# Substitutions in a nanobody against FliT

The target was the flagellar protein FliT from Enterobacterales.

Target sequence: MDNDVMALIDELLISNAKLRQQANAGEWDVFLDESVAYTMGMRTLCDIDLSQLAQHNKTSVSARLATLLENDALLTRAIQGRLSTISTELSAMRKTSSVAKSYTAV

Starting nanobody: EVQLVESGGGLVQAGGSLRLFCAASGFTFSNYYMAWLRQAPGKRREWVAYINTMGKTYYADSVRDRFTISRDNAKNTVSLQMNSLKPEDTAIYFCAATPFLFGFRISSAESYQHWGQGTQVTVSS

Modelled complex:
Amino acid sequence: MDNDVMALIDELLISNAKLRQQANAGEWDVFLDESVAYTMGMRTLCDIDLSQLAQHNKTSVSARLATLLENDALLTRAIQGRLSTISTELSAMRKTSSVAKSYTAV
Amino acid sequence: EVQLVESGGGLVQAGGSLRLFCAASGFTFSNYYMAWLRQAPGKRREWVAYINTMGKTYYADSVRDRFTISRDNAKNTVSLQMNSLKPEDTAIYFCAATPFLFGFRISSAESYQHWGQGTQVTVSS
């Protein structure tokens, strides 16, 4: 159990780093594929009763978990930032479409 | 076709050493999580060691400090160095692999999608 928990957190940390890089680079196809696995792993972690960990592992797990939660917040911000960028691009496209309509009246 | 082929098993006296090898083919080896599990006569298959795609290792308590798992991505191999062998280590040793990480327990046989045929390790007292 303790090894399973530590290994799960380690893999979630790796997956989170990949997701943040993919979001910043706009690589949404690979991001969506990786995000399914990440979400499943986060749900698995939430279902684990960490109070049953051996005492000598609790500090190590707590540190890893704190880092993961921090990085999850960073990932959320990266996603929100990309959504804001897309909204801006869509607004610019509407402006361009409006200009195009003016030209076609000629 | 995915194949895992174990080798290096045999008979050894207690206190001795063996090195097991697992040759992998039919998949992108560097993207797979690798493990060794073992099955003693009359017992359920038990997890021994695990190595992730980045080389991080985990061991069952019964083998920690005696066994070392390693991988060679250039040769598509996983190995298990077994030192200070005990009669309790007598088992069929299986190489196992999976590409899936999450919803996954490294210590559970059900987590692994691909298996070798196993290699017998016998430790005499």

All structures and binding effects here were computed, not measured.

## G103→Y

We begin in the binder's CDR3, where G103, which only grazed target G41 and T44, became tyrosine. Relative to the parent, meaning the best design so far, predicted binding was about unchanged. The ring rested against target M40, apparently adding little, and the substitution was not kept.

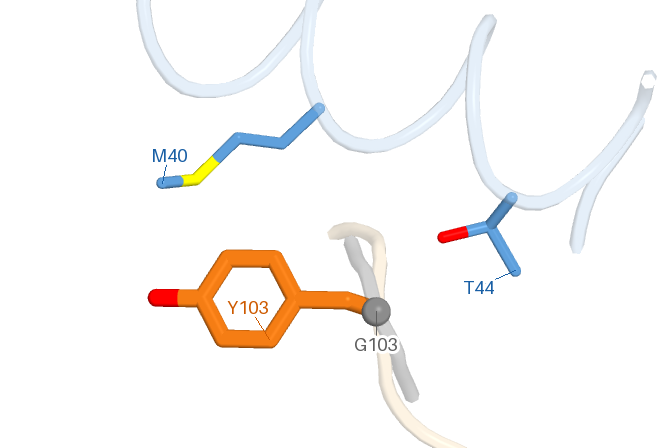
G103→Y, with the old residue in gray, the new one in orange, and target M40 and T44 in blue. Only one of the repeated predictions is pictured each time, with dashes for its possible hydrogen bonds; a bond that most other predictions lack is treated as absent in the text.

## Y58→S

Over in CDR2, Y58 lay against target N3, M6 and A7 and hydrogen-bonded to D10. Under Y58→S, predicted affinity went down sharply. No reliable pose emerged, but serine is probably too short to supply either the packing or the hydrogen bond.

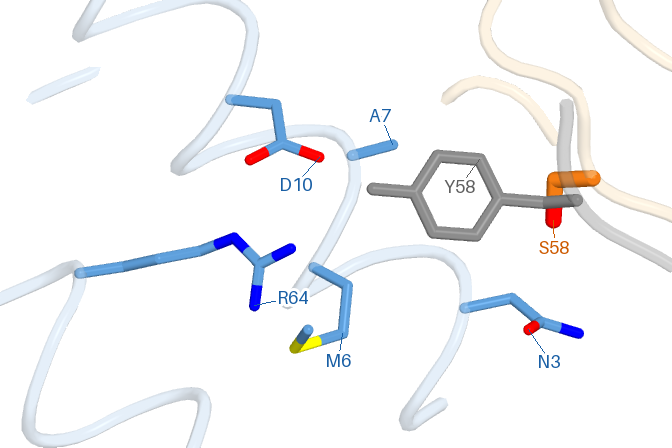
Y58→S beside target N3, M6, A7, D10 and R64.

## F102→K

CDR3 residue F102 covered target L8, E11, L12, S15, A37, Y38 and G41. Introducing F102→K kept the expected affinity about level, and the parent stayed. Lysine leaned on target M40, while binder Y50 gained a hydrogen bond to target E11, which may have offset the lost packing.

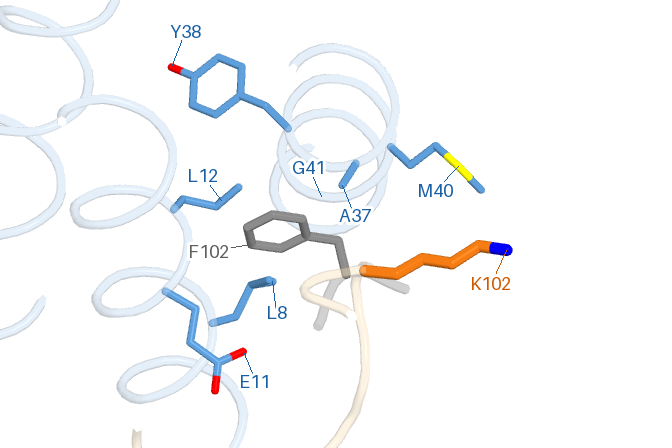
F102→K among target L8, E11, L12, A37, Y38, M40 and G41.

## N52→Q

Back in CDR2, N52 touched target E11 and hydrogen-bonded to it. The complex with the N52→Q variant was predicted to be far less tight than the parent's, and its geometry was uncertain. Glutamine keeps the amide but adds a carbon, so length may have been the problem.

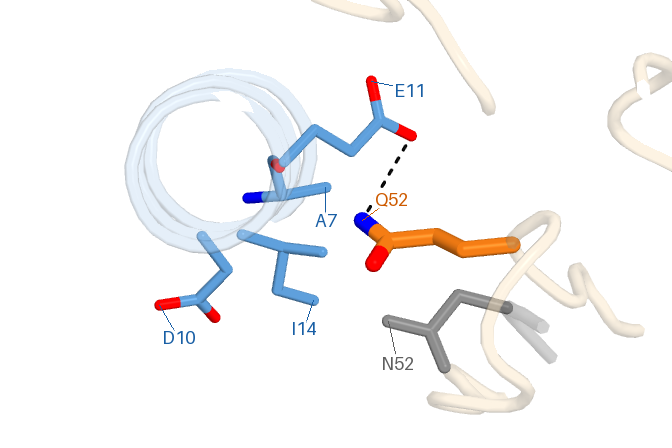
N52→Q near target A7, D10, E11 and I14.

## N52→Y

This step turned the same partner of target E11 into tyrosine. Relative to the parent, modelled binding deteriorated greatly. There was no dependable structure, though both results suggested that this position had little room for a larger side chain.

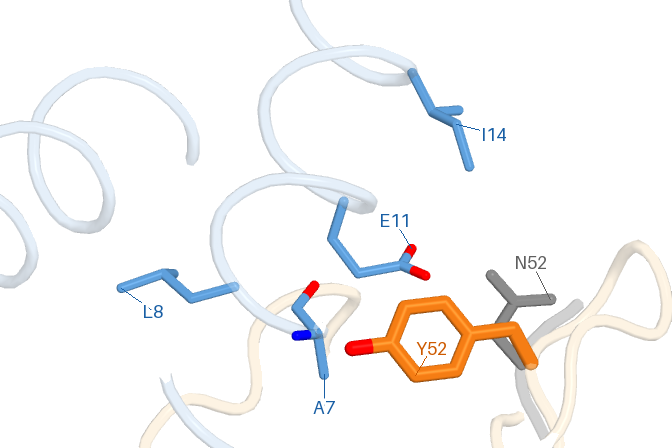
N52→Y laid onto the parent's pose, with target A7, L8, E11 and I14.

## Y58→N

Recall that binder Y58 spanned target N3, M6, A7 and D10. Under Y58→N, computed affinity fell steeply. The binder could not be placed with confidence; presumably a small amide could not stand in for a broad ring against the helix.

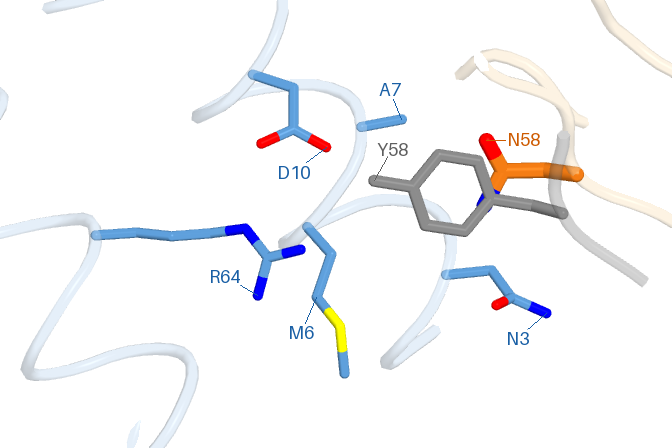
Y58→N beside target N3, M6, A7, D10 and R64.

## F102→H and R105→H

Two CDR3 residues changed together: F102, on the patch around target L8 and Y38, and R105, against target D4. Introducing both histidines lowered predicted affinity. With no trustworthy pose and neither substitution tested alone, the loss could not be assigned to either.

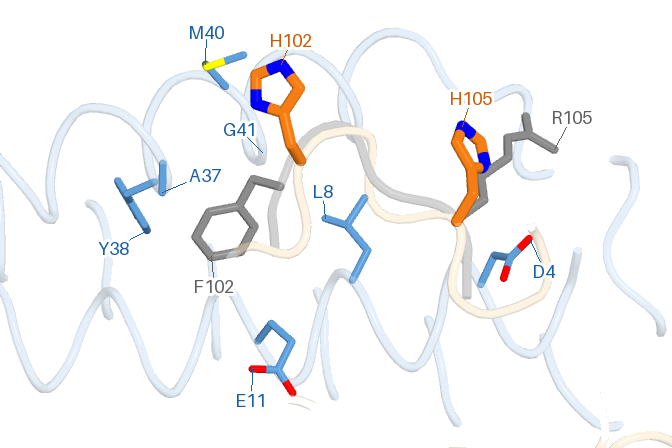
F102→H and R105→H with target D4, L8, E11, A37, Y38, M40 and G41.

## Y58→A

Alanine removed both the ring that met target N3, M6 and A7 and the hydroxyl within reach of D10. The Y58→A complex was expected to hold together far less tightly than the parent's. Its contacts were unresolved, but the result again pointed to a need for tyrosine's size and reach.

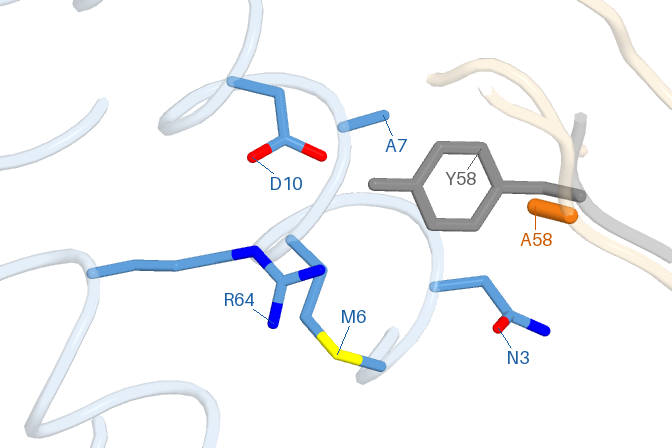
Y58→A beside target N3, M6, A7, D10 and R64.

## S107→N

Now consider CDR3 residue S107, which held target D4 through backbone and side-chain hydrogen bonds. With S107→N, predicted binding deteriorated markedly relative to the parent. No clear pose resulted; perhaps the larger amide could not reproduce the close fit of a hydroxyl to the carboxylate.

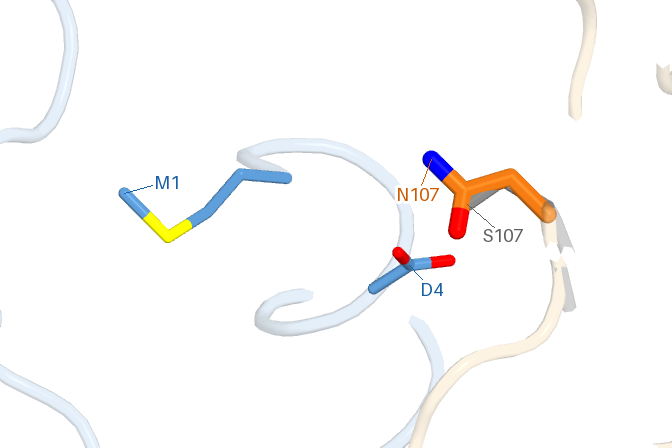
S107→N laid onto the parent's pose, with target M1 and D4.

## R105→Y and S107→Y

Both binder residues engaged target D4, R105 by packing and S107 by hydrogen bonding. Under the two tyrosine substitutions, expected affinity went far down, leaving the arrangement uncertain. Crowding at binder position 107 would fit the previous step, although losing a positive charge near the aspartate could also have mattered.

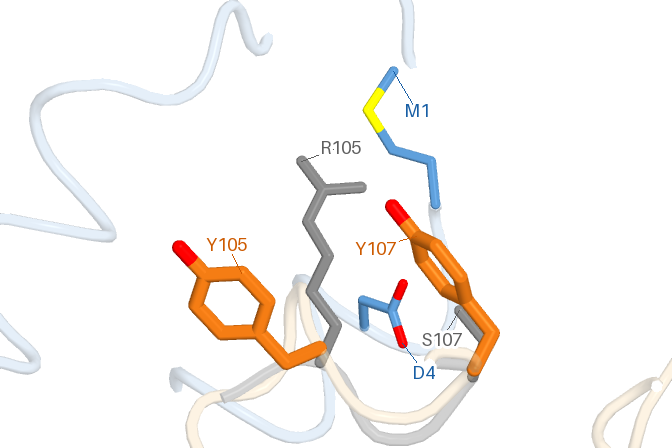
R105→Y and S107→Y laid onto the parent's pose, with target M1 and D4.

## Y50→N and N52→Y

In CDR2, Y50 just brushed target E11, while N52 hydrogen-bonded to it. Introducing Y50→N with N52→Y greatly lowered computed affinity and gave no credible pose. N52→Y had done similar harm alone, so a smaller neighbor evidently offered no rescue.

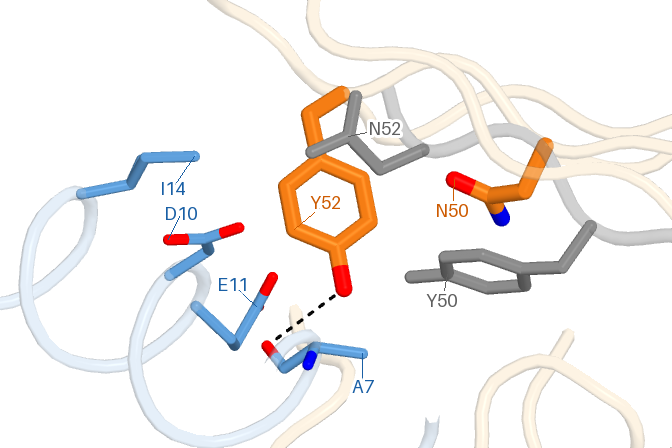
Y50→N and N52→Y near target A7, D10, E11 and I14.

## I106→H

CDR3 residue I106 nestled against target N3, D4 and A7, with a backbone hydrogen bond to D4. The I106→H complex was modelled as much less tight than the parent's, with no settled geometry. A flat, polar ring may have fitted poorly where a branched hydrocarbon had sat.

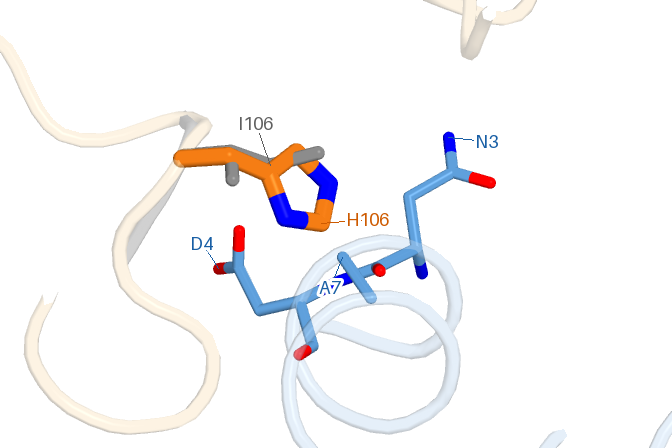
I106→H laid onto the parent's pose, with target N3, D4 and A7.

## L101→G

This step removed the side chain of CDR3 residue L101, which scarcely reached target E11. Predicted binding persisted at about the parent's level, and the substitution was set aside. Glycine still skimmed E11, while binder Y58 lost contact with target N3 and M6. Neither those contacts nor the leucine seemed essential in this parent.

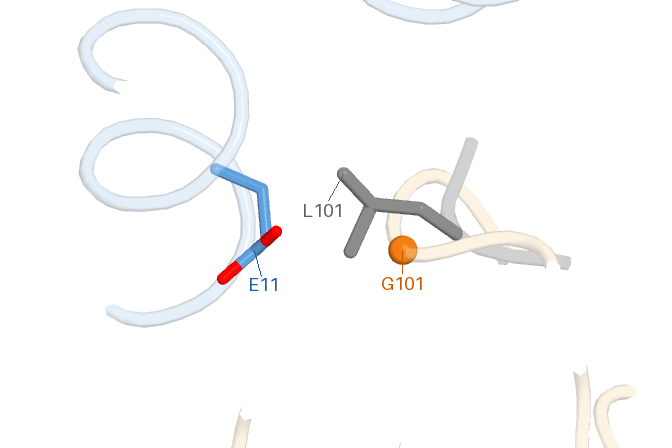
L101→G next to target E11.

## Y50→A and F100→P

The parent was still the starting nanobody, where Y50 lightly touched target E11 and CDR3 residue F100 made no lasting target contact. Under Y50→A and F100→P together, predicted affinity went up, and this variant became the parent.

Binder A50 had no steady partner, and P100 only grazed target E11. Binder N52 even lost its hydrogen bond to E11, and F102 its contact with target S15, so the contacts did not explain the gain. Proline may have stiffened the loop, or alanine freed some space, but neither was tested alone.

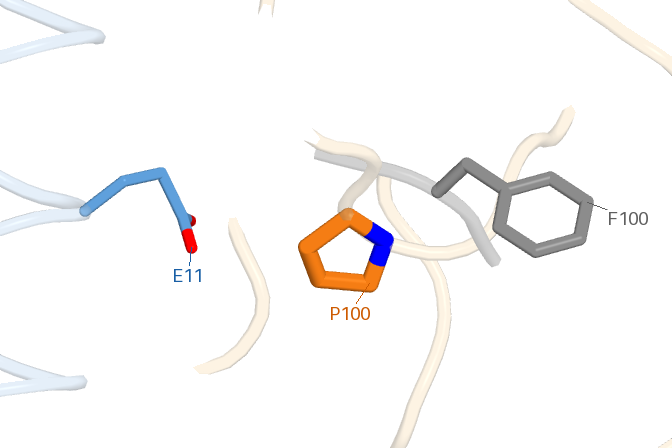
F100→P near target E11, with the previous binder laid onto the new pose.

## F102→M

In the new parent, binder F102 rested on target A37 and M40. Introducing F102→M raised the expected affinity, and the substitution was carried forward. Methionine reached target L8, E11, L12, A37 and G41, suggesting that a flexible, nonpolar chain settled more readily between the helices. Lysine, flexible but charged, had only broken even, though in a different parent.

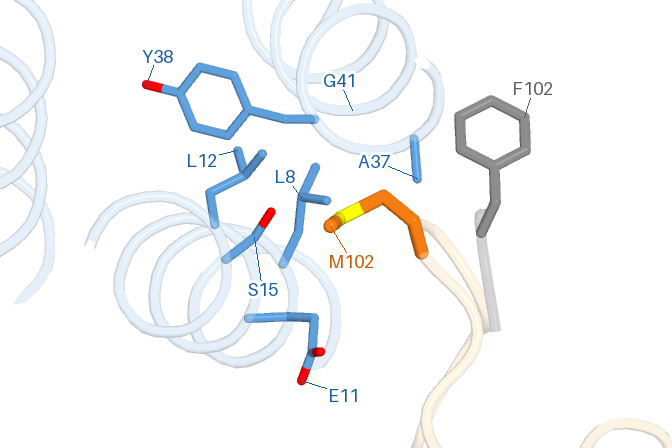
F102→M among target L8, E11, L12, S15, A37, Y38 and G41.

## Y33→A and Y58→E

Here CDR1 residue Y33 hydrogen-bonded to target E11, while binder Y58 lay on target M6 and A7 and bonded to D10. The complex carrying Y33→A and Y58→E was predicted to be far weaker than the parent's, and the pair was dropped. No firm pose was available. Glutamate near target D10 could have been repelled, and every other replacement of Y58 had hurt, but the alanine's share remained unknown.

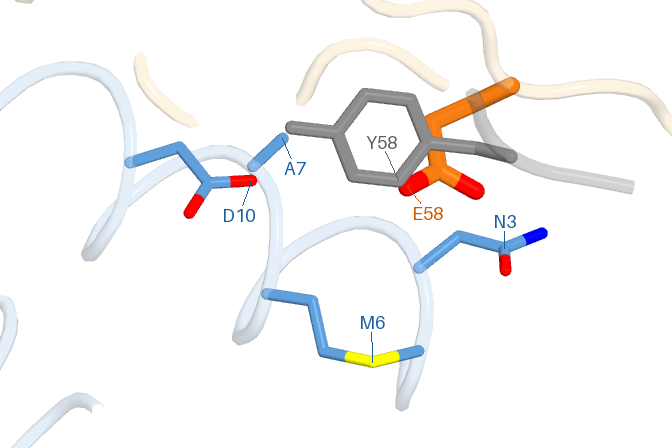
Y58→E beside target N3, M6, A7 and D10.

## Y33→R

Binder Y33, with its hydrogen bond to target E11, now became arginine. Relative to the parent, predicted binding improved, and the substitution was kept.

Arginine formed a salt bridge with target E11. Binder P100 and L101 also closed against that glutamate, L101 adding a backbone hydrogen bond. Meanwhile, binder Y58 let go of target M6, and binder M102 of target E11 and L12. Charge pairing and the closer loop probably outweighed those losses.

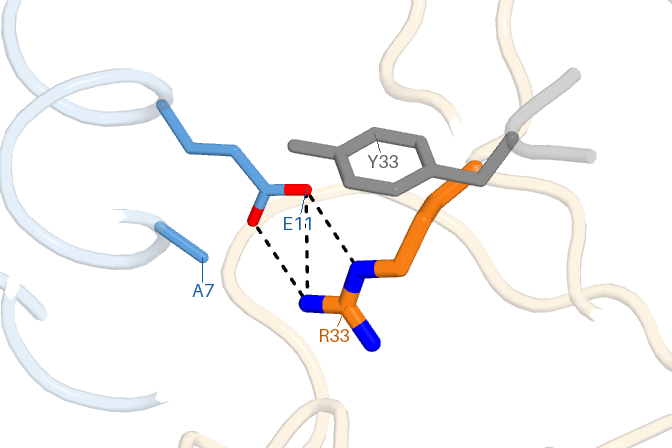
Y33→R near target A7 and E11.

## Y33→R, Y50→A, F100→P and F102→M together

The highest-ranked design carried these four substitutions. It was predicted to bind far better than the start, with a confidently modelled interface.

Final sequence: EVQLVESGGGLVQAGGSLRLFCAASGFTFSNYRMAWLRQAPGKRREWVAAINTMGKTYYADSVRDRFTISRDNAKNTVSLQMNSLKPEDTAIYFCAATPPLMGFRISSAESYQHWGQGTQVTVSS

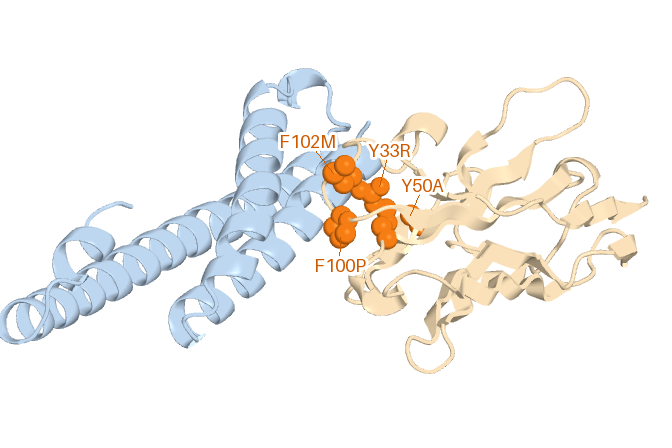
The whole final complex, with the target in pale blue, the binder in pale orange and the substituted side chains as orange spheres.

So what did FliT want from a binder? The predictions favored complementing three acidic residues along its first helix: D4, D10 and E11. Target D4 took hydrogen bonds from binder S107 and I106, where a small hydroxyl and a branched nonpolar side chain, respectively, were preferred. Target D10 paired with the tyrosine at binder position 58, which also covered target A7, and formed a salt bridge with binder K56. Target E11 was best served by arginine at binder position 33.

Around those anchors, the predictions favored alanine at binder position 50 together with proline at 100, and methionine at 102, although that methionine was not among the final design's main contacts. Nonpolar packing there came from binder L101 on target L12 and A37, binder F104 on target L8, T44 and I48, and binder M54 on target I14. Binder W47 and Y59 held target N3.

What the predictions argued against in the binder was trading Y58 for a smaller residue, enlarging N52 or S107, or putting histidine in place of I106.